# A minibinder on a Vibrio DUF6985 protein

The binder covers a surface of strands and loops, bordered by a helix, on a DUF6985 domain-containing protein from Vibrio.

Target sequence, possibly one domain of the protein: MGLMMKIIDSVFGELTFDDYDWVNNIDISIFGKTTNIELVVQPNDDENSIFDEQRMAYDDFVNNKDKLIKDIELAVAKYYKEVLLNTGRAQVDDKEIPDLVEPLSLIFPMVLNAGETRVGLSFNADCDPEHGIGVLLKNGNIEEVSTEDIVL

Starting minibinder, 88 residues: SEEEEKLKKLQNFLVKLILKNLDEIAKGTDPELVEKMKEALKNGDFPEFLEYAIEALEDAEEKGKASRKQKRLVRRVKYFREKEKEAN

Computed backbone of the complex, before any changes:
Amino acid sequence: MGLMMKIIDSVFGELTFDDYDWVNNIDISIFGKTTNIELVVQPNDDENSIFDEQRMAYDDFVNNKDKLIKDIELAVAKYYKEVLLNTGRAQVDDKEIPDLVEPLSLIFPMVLNAGETRVGLSFNADCDPEHGIGVLLKNGNIEEVSTEDIVL
Amino acid sequence: SEEEEKLKKLQNFLVKLILKNLDEIAKGTDPELVEKMKEALKNGDFPEFLEYAIEALEDAEEKGKASRKQKRLVRRVKYFREKEKEAN
């Protein structure tokens, strides 16, 4: 069936169910560019519930956006350079990084631990076109930067 | 316990989610893996069902046939598996 269920969440706004997750599109400003990316909120029960931890994660991300985005930019650039080094390729200058990565999705993963917030941000990256880059935030801090797999 | 009940509910949800989308998952993977999923379900072996679902979705991903939402699904099932192992 091609029907898509829609809701309006008090924090996320309008969301459409795509057979797996609640989705929409949002703008993110990162690496000096504003890009329209996928917003994903993952349910983990039969009622396709959105959890307070996911709403808290979104509010915290938005409220601390300027600092978090700068931290993410630095962490992504560092990871990008590590991939080049580990694969024997020439290094790039920090000012080149904005043209070599592209944000794809902001993800609010399913909630398994009460009170824990998680946010995923994924990127295409020229250093690893097959696997991309993922940044995982846990409780408002960068927990890990690796391939996109860690945030999907 | 409360944690055991929560994990059982999550298991049931993931099984239902995969079943709802099984036709789409089957398009990208080896039919034999899909048949193993069906056999596990018939036997009521939900952990085995989820293990074969991981295998099927990984096979689809290796072949370039997994959608982004299917990639998210396999990550969710793997995360559930890790949480289940920690509880035991």
């Amino acid at each position: 069936m091609g029907l898509m269920m829609k809701i309006i969440d008090s924090v996320f706004g309008e969301l459409t169910f795509d057979d797996y997750d609640w989705v929409n599109n949002i703008d993110i400003s990162i690496f000096g560019k504003t890009t329209n990316i996928e917003l994903v909120v993952q349910p983990n029960d039969d009622e396709n519930s959105i959890f307070d931890e996911q709403r808290m994660a979104y509010d915290d991300f938005v409220n601390n956006k300027d600092k978090l985005i700068k931290d993410i930019e630095l962490a992504v650039a560092k990871y990008y350079k590590e991939v080049l080094l580990n694969t024997g390729r020439a290094q790039v200058d920090d000012k080149e990084i904005p043209d070599l990565v592209e944000p794809l999705s902001l993800i609010f993963p399913m909630v398994l631990n009460a009170g824990e917030t998680r946010v995923g941000l994924s990127f295409n990256a020229d250093c690893d076109p097959e696997h991309g880059i993922g940044v995982l935030l846990k409780n408002g801090n960068i927990e890990e930067v690796s391939t996109e797999d860690i945030v999907l | 316990s409360e944690e055991e009940e929560k994990l059982k509910k999550l298991q049931n949800f993931l099984v239902k989610l995969i079943l709802k989308n099984l036709d789409e998952i089957a398009k990208g993977t080896d039919p034999e893996l899909v048949e193993k999923m069906k056999e596990a379900l018939k036997n009521g072996d939900f952990p085995e069902f989820l293990e074969y679902a991981i295998e099927a979705l990984e096979d689809a991903e290796e072949k370039g046939k997994a959608s982004r939402k299917q990639k998210r699904l396999v990550r969710r099932v793997k995360y559930f598996r890790e949480k289940e192992k920690e509880a035991n």

The structures and effects on binding described here are a prediction model's presumably reasonable guesses, and none has been measured. Each candidate is made from and compared with the current lead, the best design so far. Replacements are always in the binder, and they carry forward only when a candidate takes the lead.

## Helix 1 and the target's loops

Binder Lys6 rests against target Leu112 and hydrogen-bonds to its backbone, while binder Glu24 has no lasting target contact. What do Lys6Ala and Glu24Asp do together?

They are expected to enhance affinity, and this candidate becomes the current lead. Neither new residue holds on to the target, so the contacts do not explain the gain.

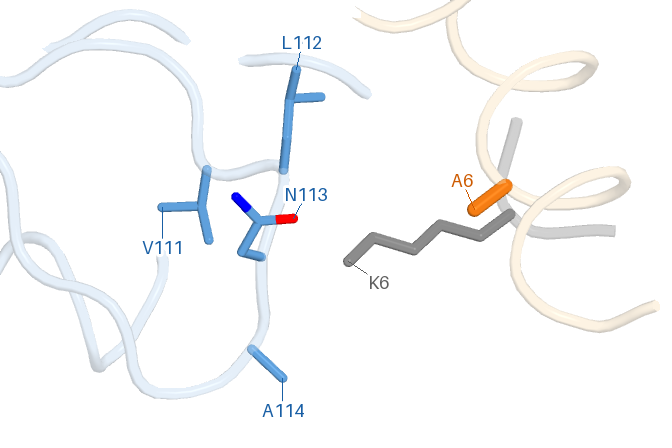
Lys6Ala, with the old side chain in gray, the new one in orange and target Val111, Leu112, Asn113 and Ala114 in blue. Each close-up shows one of several predicted models, with close polar atoms joined by dashes; a bond that most other predictions lack is treated as absent in the text.

Binder Leu14, in helix 1, makes no consistent contact with the target. How does Leu14Asn fare?

Computed binding goes down sharply. The asparagine also stays off the target, while binder Lys83 loses target Leu112. Leucine may support the binder's own fold, a job poorly suited to a polar residue with little preference for helices.

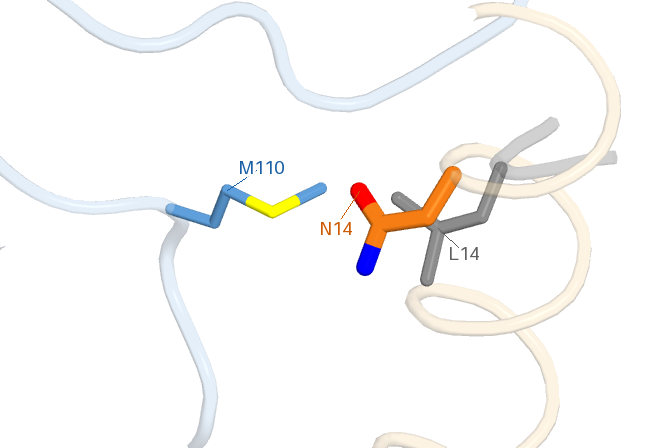
Leu14Asn, shown with target Met110.

## Helix 4 across the strands and loops

Binder Phe13 lies against target Pro43, Asn44 and Asp45. Binder Arg72 forms salt bridges with target Asp18, Asp21 and Glu38 and touches Val40 and Leu152. What follows from Phe13Asn with Arg72His?

The modelled interaction gets weaker. The binder shifts, leaving its Asn13 on target Met110 and its His72 on target Leu152 alone. Losing either the aromatic packing or the salt bridges could be responsible, histidine being shorter than arginine and mostly uncharged.

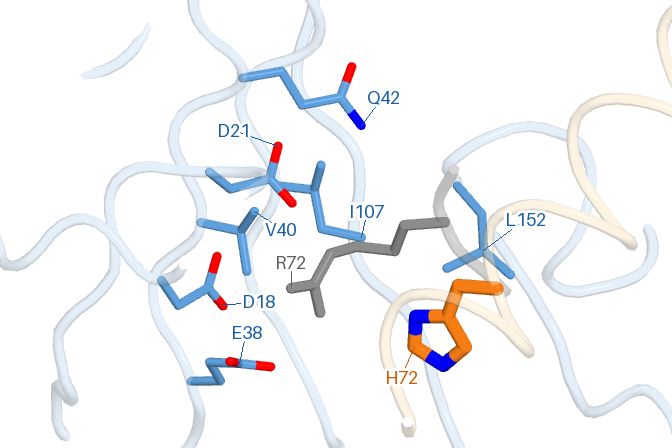
Arg72His among target Asp18, Asp21, Glu38, Val40 and Leu152.

Binder Leu73 touches target Tyr20, whereas binder Glu32, in helix 2, has no regular target partner. What is the effect of Glu32Val with Leu73Phe?

The pair is predicted to stabilize the complex, and both replacements join the current lead. Binder Phe73 keeps the contact with target Tyr20, binder Lys69 gains a salt bridge to target Asp19, and binder Phe13 reaches target Asp46. Packing between aromatic rings is a plausible benefit, though the valine's share is unknown.

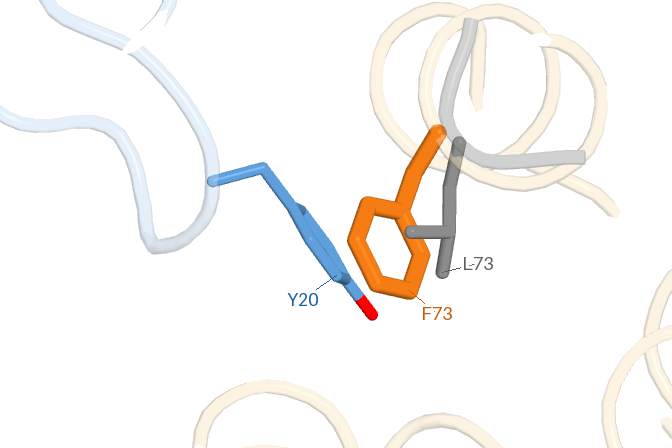
Leu73Phe beside target Tyr20.

Binder Arg75 pairs with target Asp149 and leans on Leu152, while binder Lys83 currently has no firm contact. How do Arg75Phe and Lys83Leu affect binding?

Computed binding is essentially unchanged, and the current lead stays. The phenylalanine lies against the same target residues without a salt bridge, and the leucine meets target Leu112. Added nonpolar contact may offset the lost charge pair.

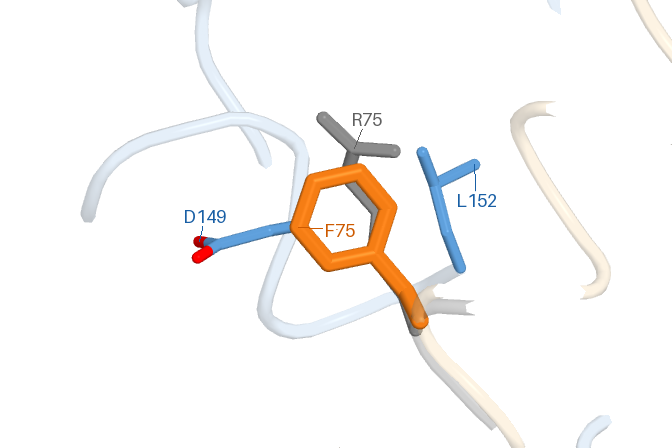
Arg75Phe with target Asp149 and Leu152.

## Around target Tyr20 and the neighboring strands

Binder Leu17 sits against target Tyr20. What happens with Leu17Lys?

It is expected to reduce affinity. The lysine still touches the tyrosine and adds a hydrogen bond to target Asn48, but binder Phe13 leaves target Asp46 and binder Arg76 loses its bond to the backbone of target Tyr20. The new hydrogen bond apparently does not repay these disturbances.

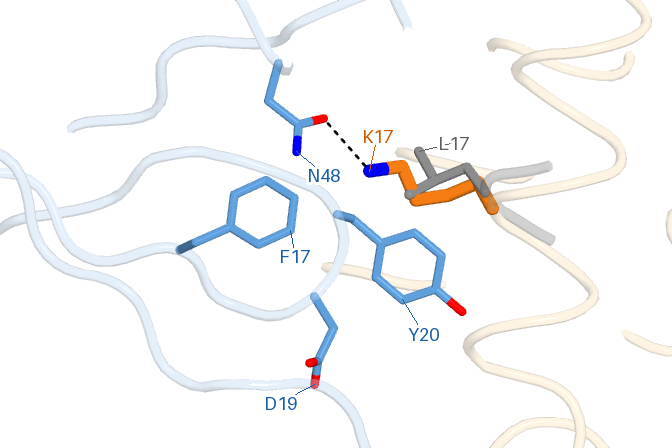
Leu17Lys near target Phe17, Asp19, Tyr20 and Asn48.

Binder Asn21 hydrogen-bonds to the backbone of target Asp19 and touches Tyr20. Binder Arg68 pairs with target Glu38 and Glu148, rests on Leu104 and hydrogen-bonds to Ser105 and Ser122. What comes of Asn21Phe with Arg68Trp?

They are predicted to destabilize the complex greatly. The binder repositions, with the phenylalanine touching only target Tyr20 and the tryptophan only target Glu38. Bulky rings probably cannot stand in for the polar network, though either replacement could dominate.

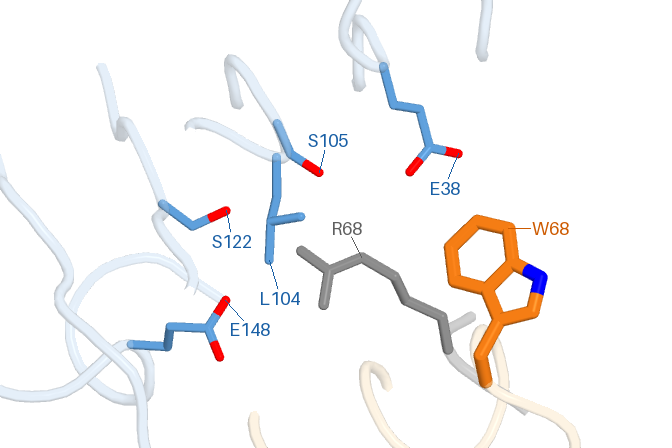
Arg68Trp with target Glu38, Leu104, Ser105, Ser122 and Glu148.

Binder Lys69 lies along target Asp18 and Tyr20, hydrogen-bonds to the Asp18 backbone and forms a salt bridge with Asp19. What does Lys69Glu do?

The modelled interaction gets much weaker. Glutamate retains the packing but loses the polar bonds and brings a negative charge close to target Asp18. Attraction has probably turned into repulsion.

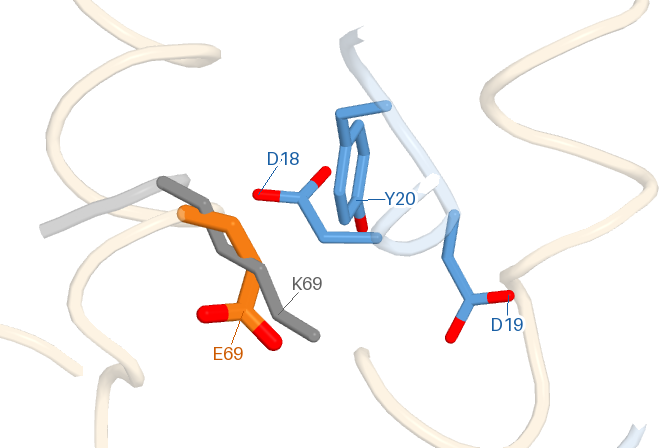
Lys69Glu beside target Asp18, Asp19 and Tyr20.

Binder Arg75 contacts target Asp149 and Leu152. Binder Arg76 pairs with target Asp21, bonds to the Tyr20 backbone and touches Gln42 and Met110. How does a candidate with Arg75Lys and Arg76Asp compare?

Computed binding drops steeply. The binder moves, its Asp76 finds no stable partner, and its Lys75 gains hydrogen bonds to the target backbone but approaches positively charged target Arg118. Losing the Arg76 network is a likely cause, although this pair cannot establish that.

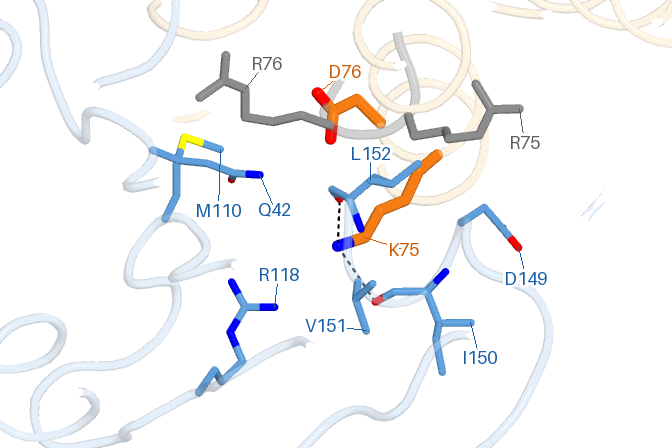
Arg75Lys and Arg76Asp with target Gln42, Met110, Arg118, Asp149 and Leu152.

## The target loops bearing Asp46 and Asp19

Binder Lys16 forms a salt bridge with target Asp46, and binder Gln70 touches target Tyr20. What is the result of Lys16Arg with Gln70Thr?

The combination is expected to reduce affinity. Arginine preserves the salt bridge, but threonine only grazes the tyrosine and the binder settles differently. Looser packing around that ring may contribute.

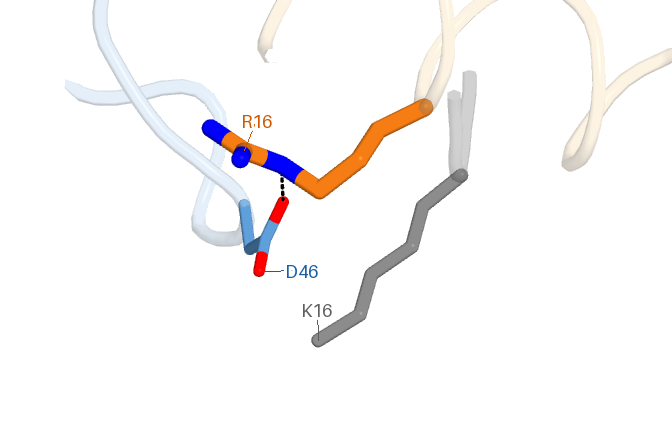
Lys16Arg next to target Asp46.

Binder Phe13 covers the target loop from Pro43 to Asp46, and binder Asn21 contacts target Asp19 and Tyr20. Where do Phe13Trp and Asn21Lys take binding?

Computed binding goes far down. Tryptophan trades target Pro43 for Met110, while lysine keeps the asparagine's contacts. Binder Leu10 and Leu17 lose packing, and binder Lys69 loses its salt bridge. The larger side chains may unsettle their neighbors, but their effects cannot be separated.

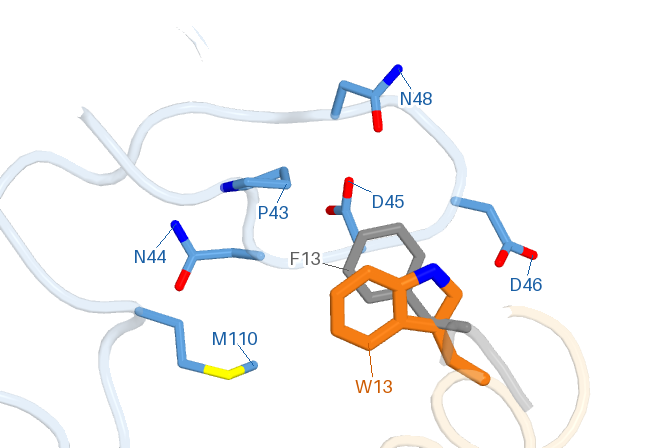
Phe13Trp with target Pro43, Asn44, Asp45, Asp46 and Met110.

Binder Lys69 engages target Asp18, Asp19 and Tyr20, while binder Phe80 just brushes target Met110. What do Lys69Met and Phe80Ile bring?

They are predicted to destabilize the complex markedly. Isoleucine settles against target Met110, and methionine keeps the lysine's packing without its polar bonds. Taken with Lys69Glu, this suggests that positive charge matters at binder position 69, though Phe80Ile may also carry a cost.

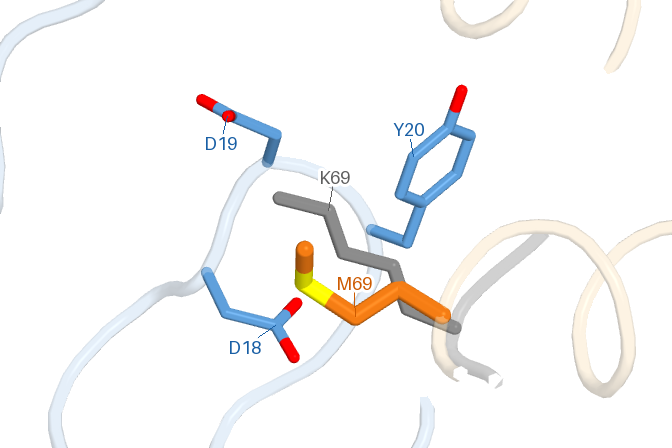
Lys69Met with target Asp18, Asp19 and Tyr20.

In the current lead, binder Lys16 still pairs with target Asp46. What does Lys16Arg do alone?

The modelled interaction stays about as strong, and the replacement is not kept. The salt bridge persists, so either positive residue seems to serve. The earlier loss therefore points to Gln70Thr, alone or in combination.

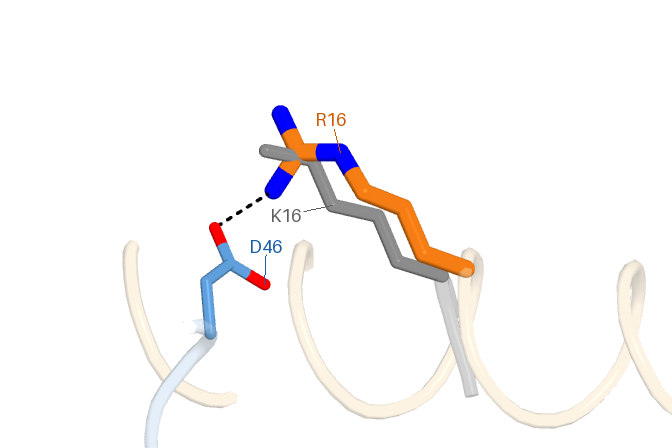
Lys16Arg and target Asp46.

## Helix 4 and the target's acidic residues

Binder Arg68 reaches target Glu38, Leu104, Ser105, Ser122 and Glu148, and binder Lys69 lies along target Asp18 to Tyr20. How do Arg68Met and Lys69Arg fare?

They are expected to reduce affinity. Methionine makes no lasting target contact, while the new arginine forms a salt bridge with target Asp18 and still touches Tyr20. Since binder position 69 stays positive, the lost Arg68 network is the likelier explanation, though it is not tested alone.

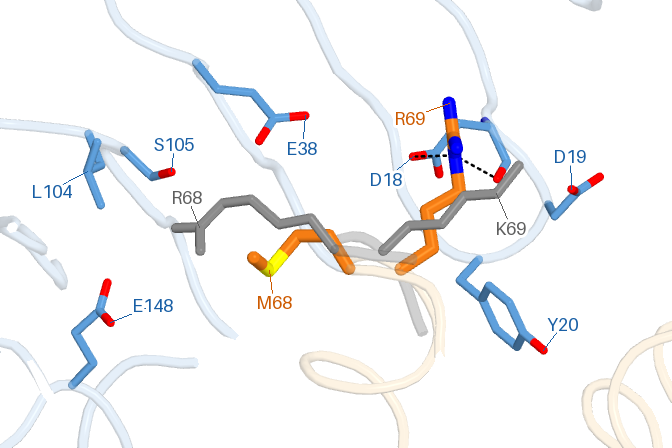
Arg68Met and Lys69Arg with target Asp18, Asp19, Tyr20, Glu38, Ser105 and Glu148.

Binder Arg72 bridges to target Asp18, Asp21 and Glu38 and lies over Val40 and Leu152. What follows from Arg72Glu?

The modelled interaction gets far weaker. Glutamate still touches target Leu152, but it forfeits the salt bridges and sits near target Asp21 and Glu38, which probably repel it.

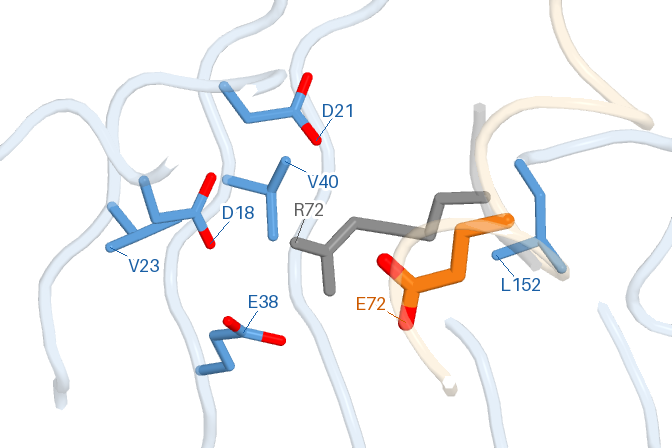
Arg72Glu among target Asp18, Asp21, Glu38, Val40 and Leu152.

## Near target Met110, Leu112 and Leu152

Binder Tyr79, in helix 4, rests on target Leu112. What is the effect of Tyr79Ala?

Computed binding goes up, making this candidate the current lead. Alanine only skims target Met110 and Leu112. Elsewhere, binder Lys69 exchanges its bond to the backbone of target Asp18 for a salt bridge with that residue, and binder Leu17 moves from target Tyr20 to target Phe17. Removing the ring may let the helices seat more comfortably.

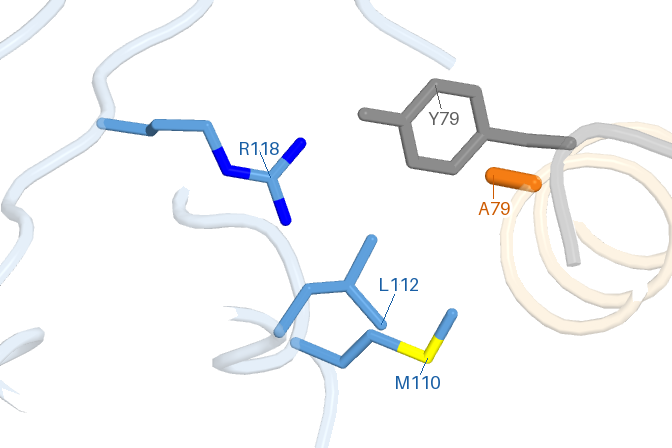
Tyr79Ala near target Met110, Leu112 and Arg118.

Binder Leu22, in helix 1, has no persistent target contact, while binder Arg75 pairs with target Asp149 and touches Leu152. What happens with Leu22Ile and Arg75Lys?

They are predicted to destabilize the complex. Isoleucine stays off the target and lysine keeps the same partners, although binder Arg68 loses its hydrogen bond to target Ser122. The contacts offer no clear explanation.

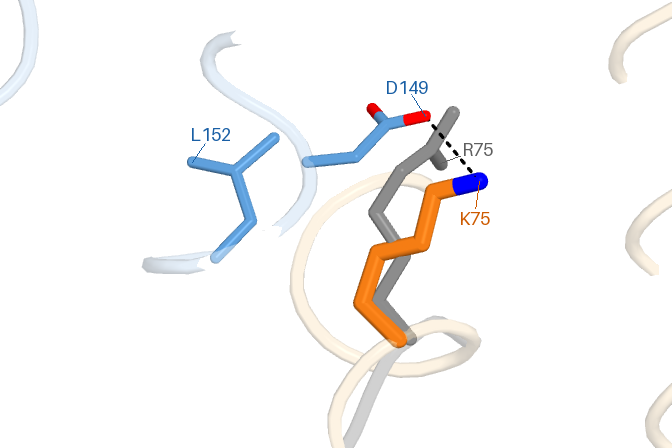
Arg75Lys beside target Asp149 and Leu152.

Binder Leu10 nestles against target Asn44 and Met110, and binder Arg75 still contacts target Asp149 and Leu152. How does Leu10Asn with Arg75Lys compare?

The modelled interaction gets weaker. Asparagine keeps target Met110 but loses Asn44, while lysine again preserves the salt bridge. Poorer nonpolar packing may be the reason, but Arg75Lys is shared with the previous candidate and could itself be costly.

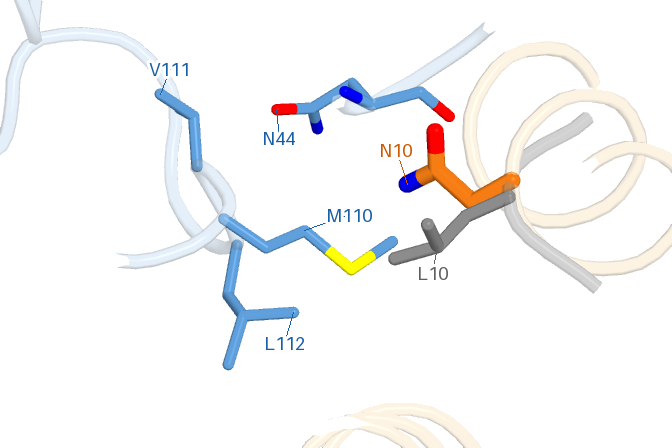
Leu10Asn with target Asn44, Met110, Val111 and Leu112.

## The whole interface

The best design overall carries Lys6Ala, Glu24Asp, Glu32Val, Leu73Phe and Tyr79Ala. Its computed binding is far stronger than that of the starting design, and its interface is predicted with confidence.

Final sequence: SEEEEALKKLQNFLVKLILKNLDDIAKGTDPVLVEKMKEALKNGDFPEFLEYAIEALEDAEEKGKASRKQKRFVRRVKAFREKEKEAN

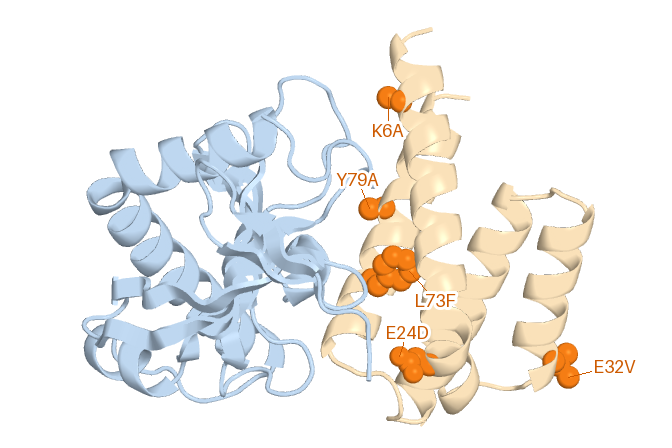
The final complex, with the target in pale blue, the binder in pale orange and the side chains that differ from the start as orange spheres.

The predictions favor a binder that meets this acidic surface with long, positive side chains on helix 4. Binder Arg68 serves target Glu148 and the nearby serines, binder Lys69 serves target Asp18 and Asp19, and binder Arg72 serves target Asp21 and Glu38. Binder Arg76 engages target Asp21 and the Tyr20 backbone. The evidence is most direct at binder positions 69 and 72, where charge reversals are tested alone.

Around these charges, the predictions favor binder Leu10 and Phe13 against the target's Asn44 loop, leucine at binder positions 14 and 17, and binder Asn21 and probably Phe73 beside target Tyr20. Binder position 16 accepts lysine or arginine, and position 79 does better with alanine than with tyrosine. Arginine is a reasonable choice at binder position 75, although its charge may be dispensable.

The changes to avoid, by these predictions, are acidic or neutral replacements for the central positive residues, a polar replacement for binder Leu14, and extra bulk where side chains already fit the target's loops.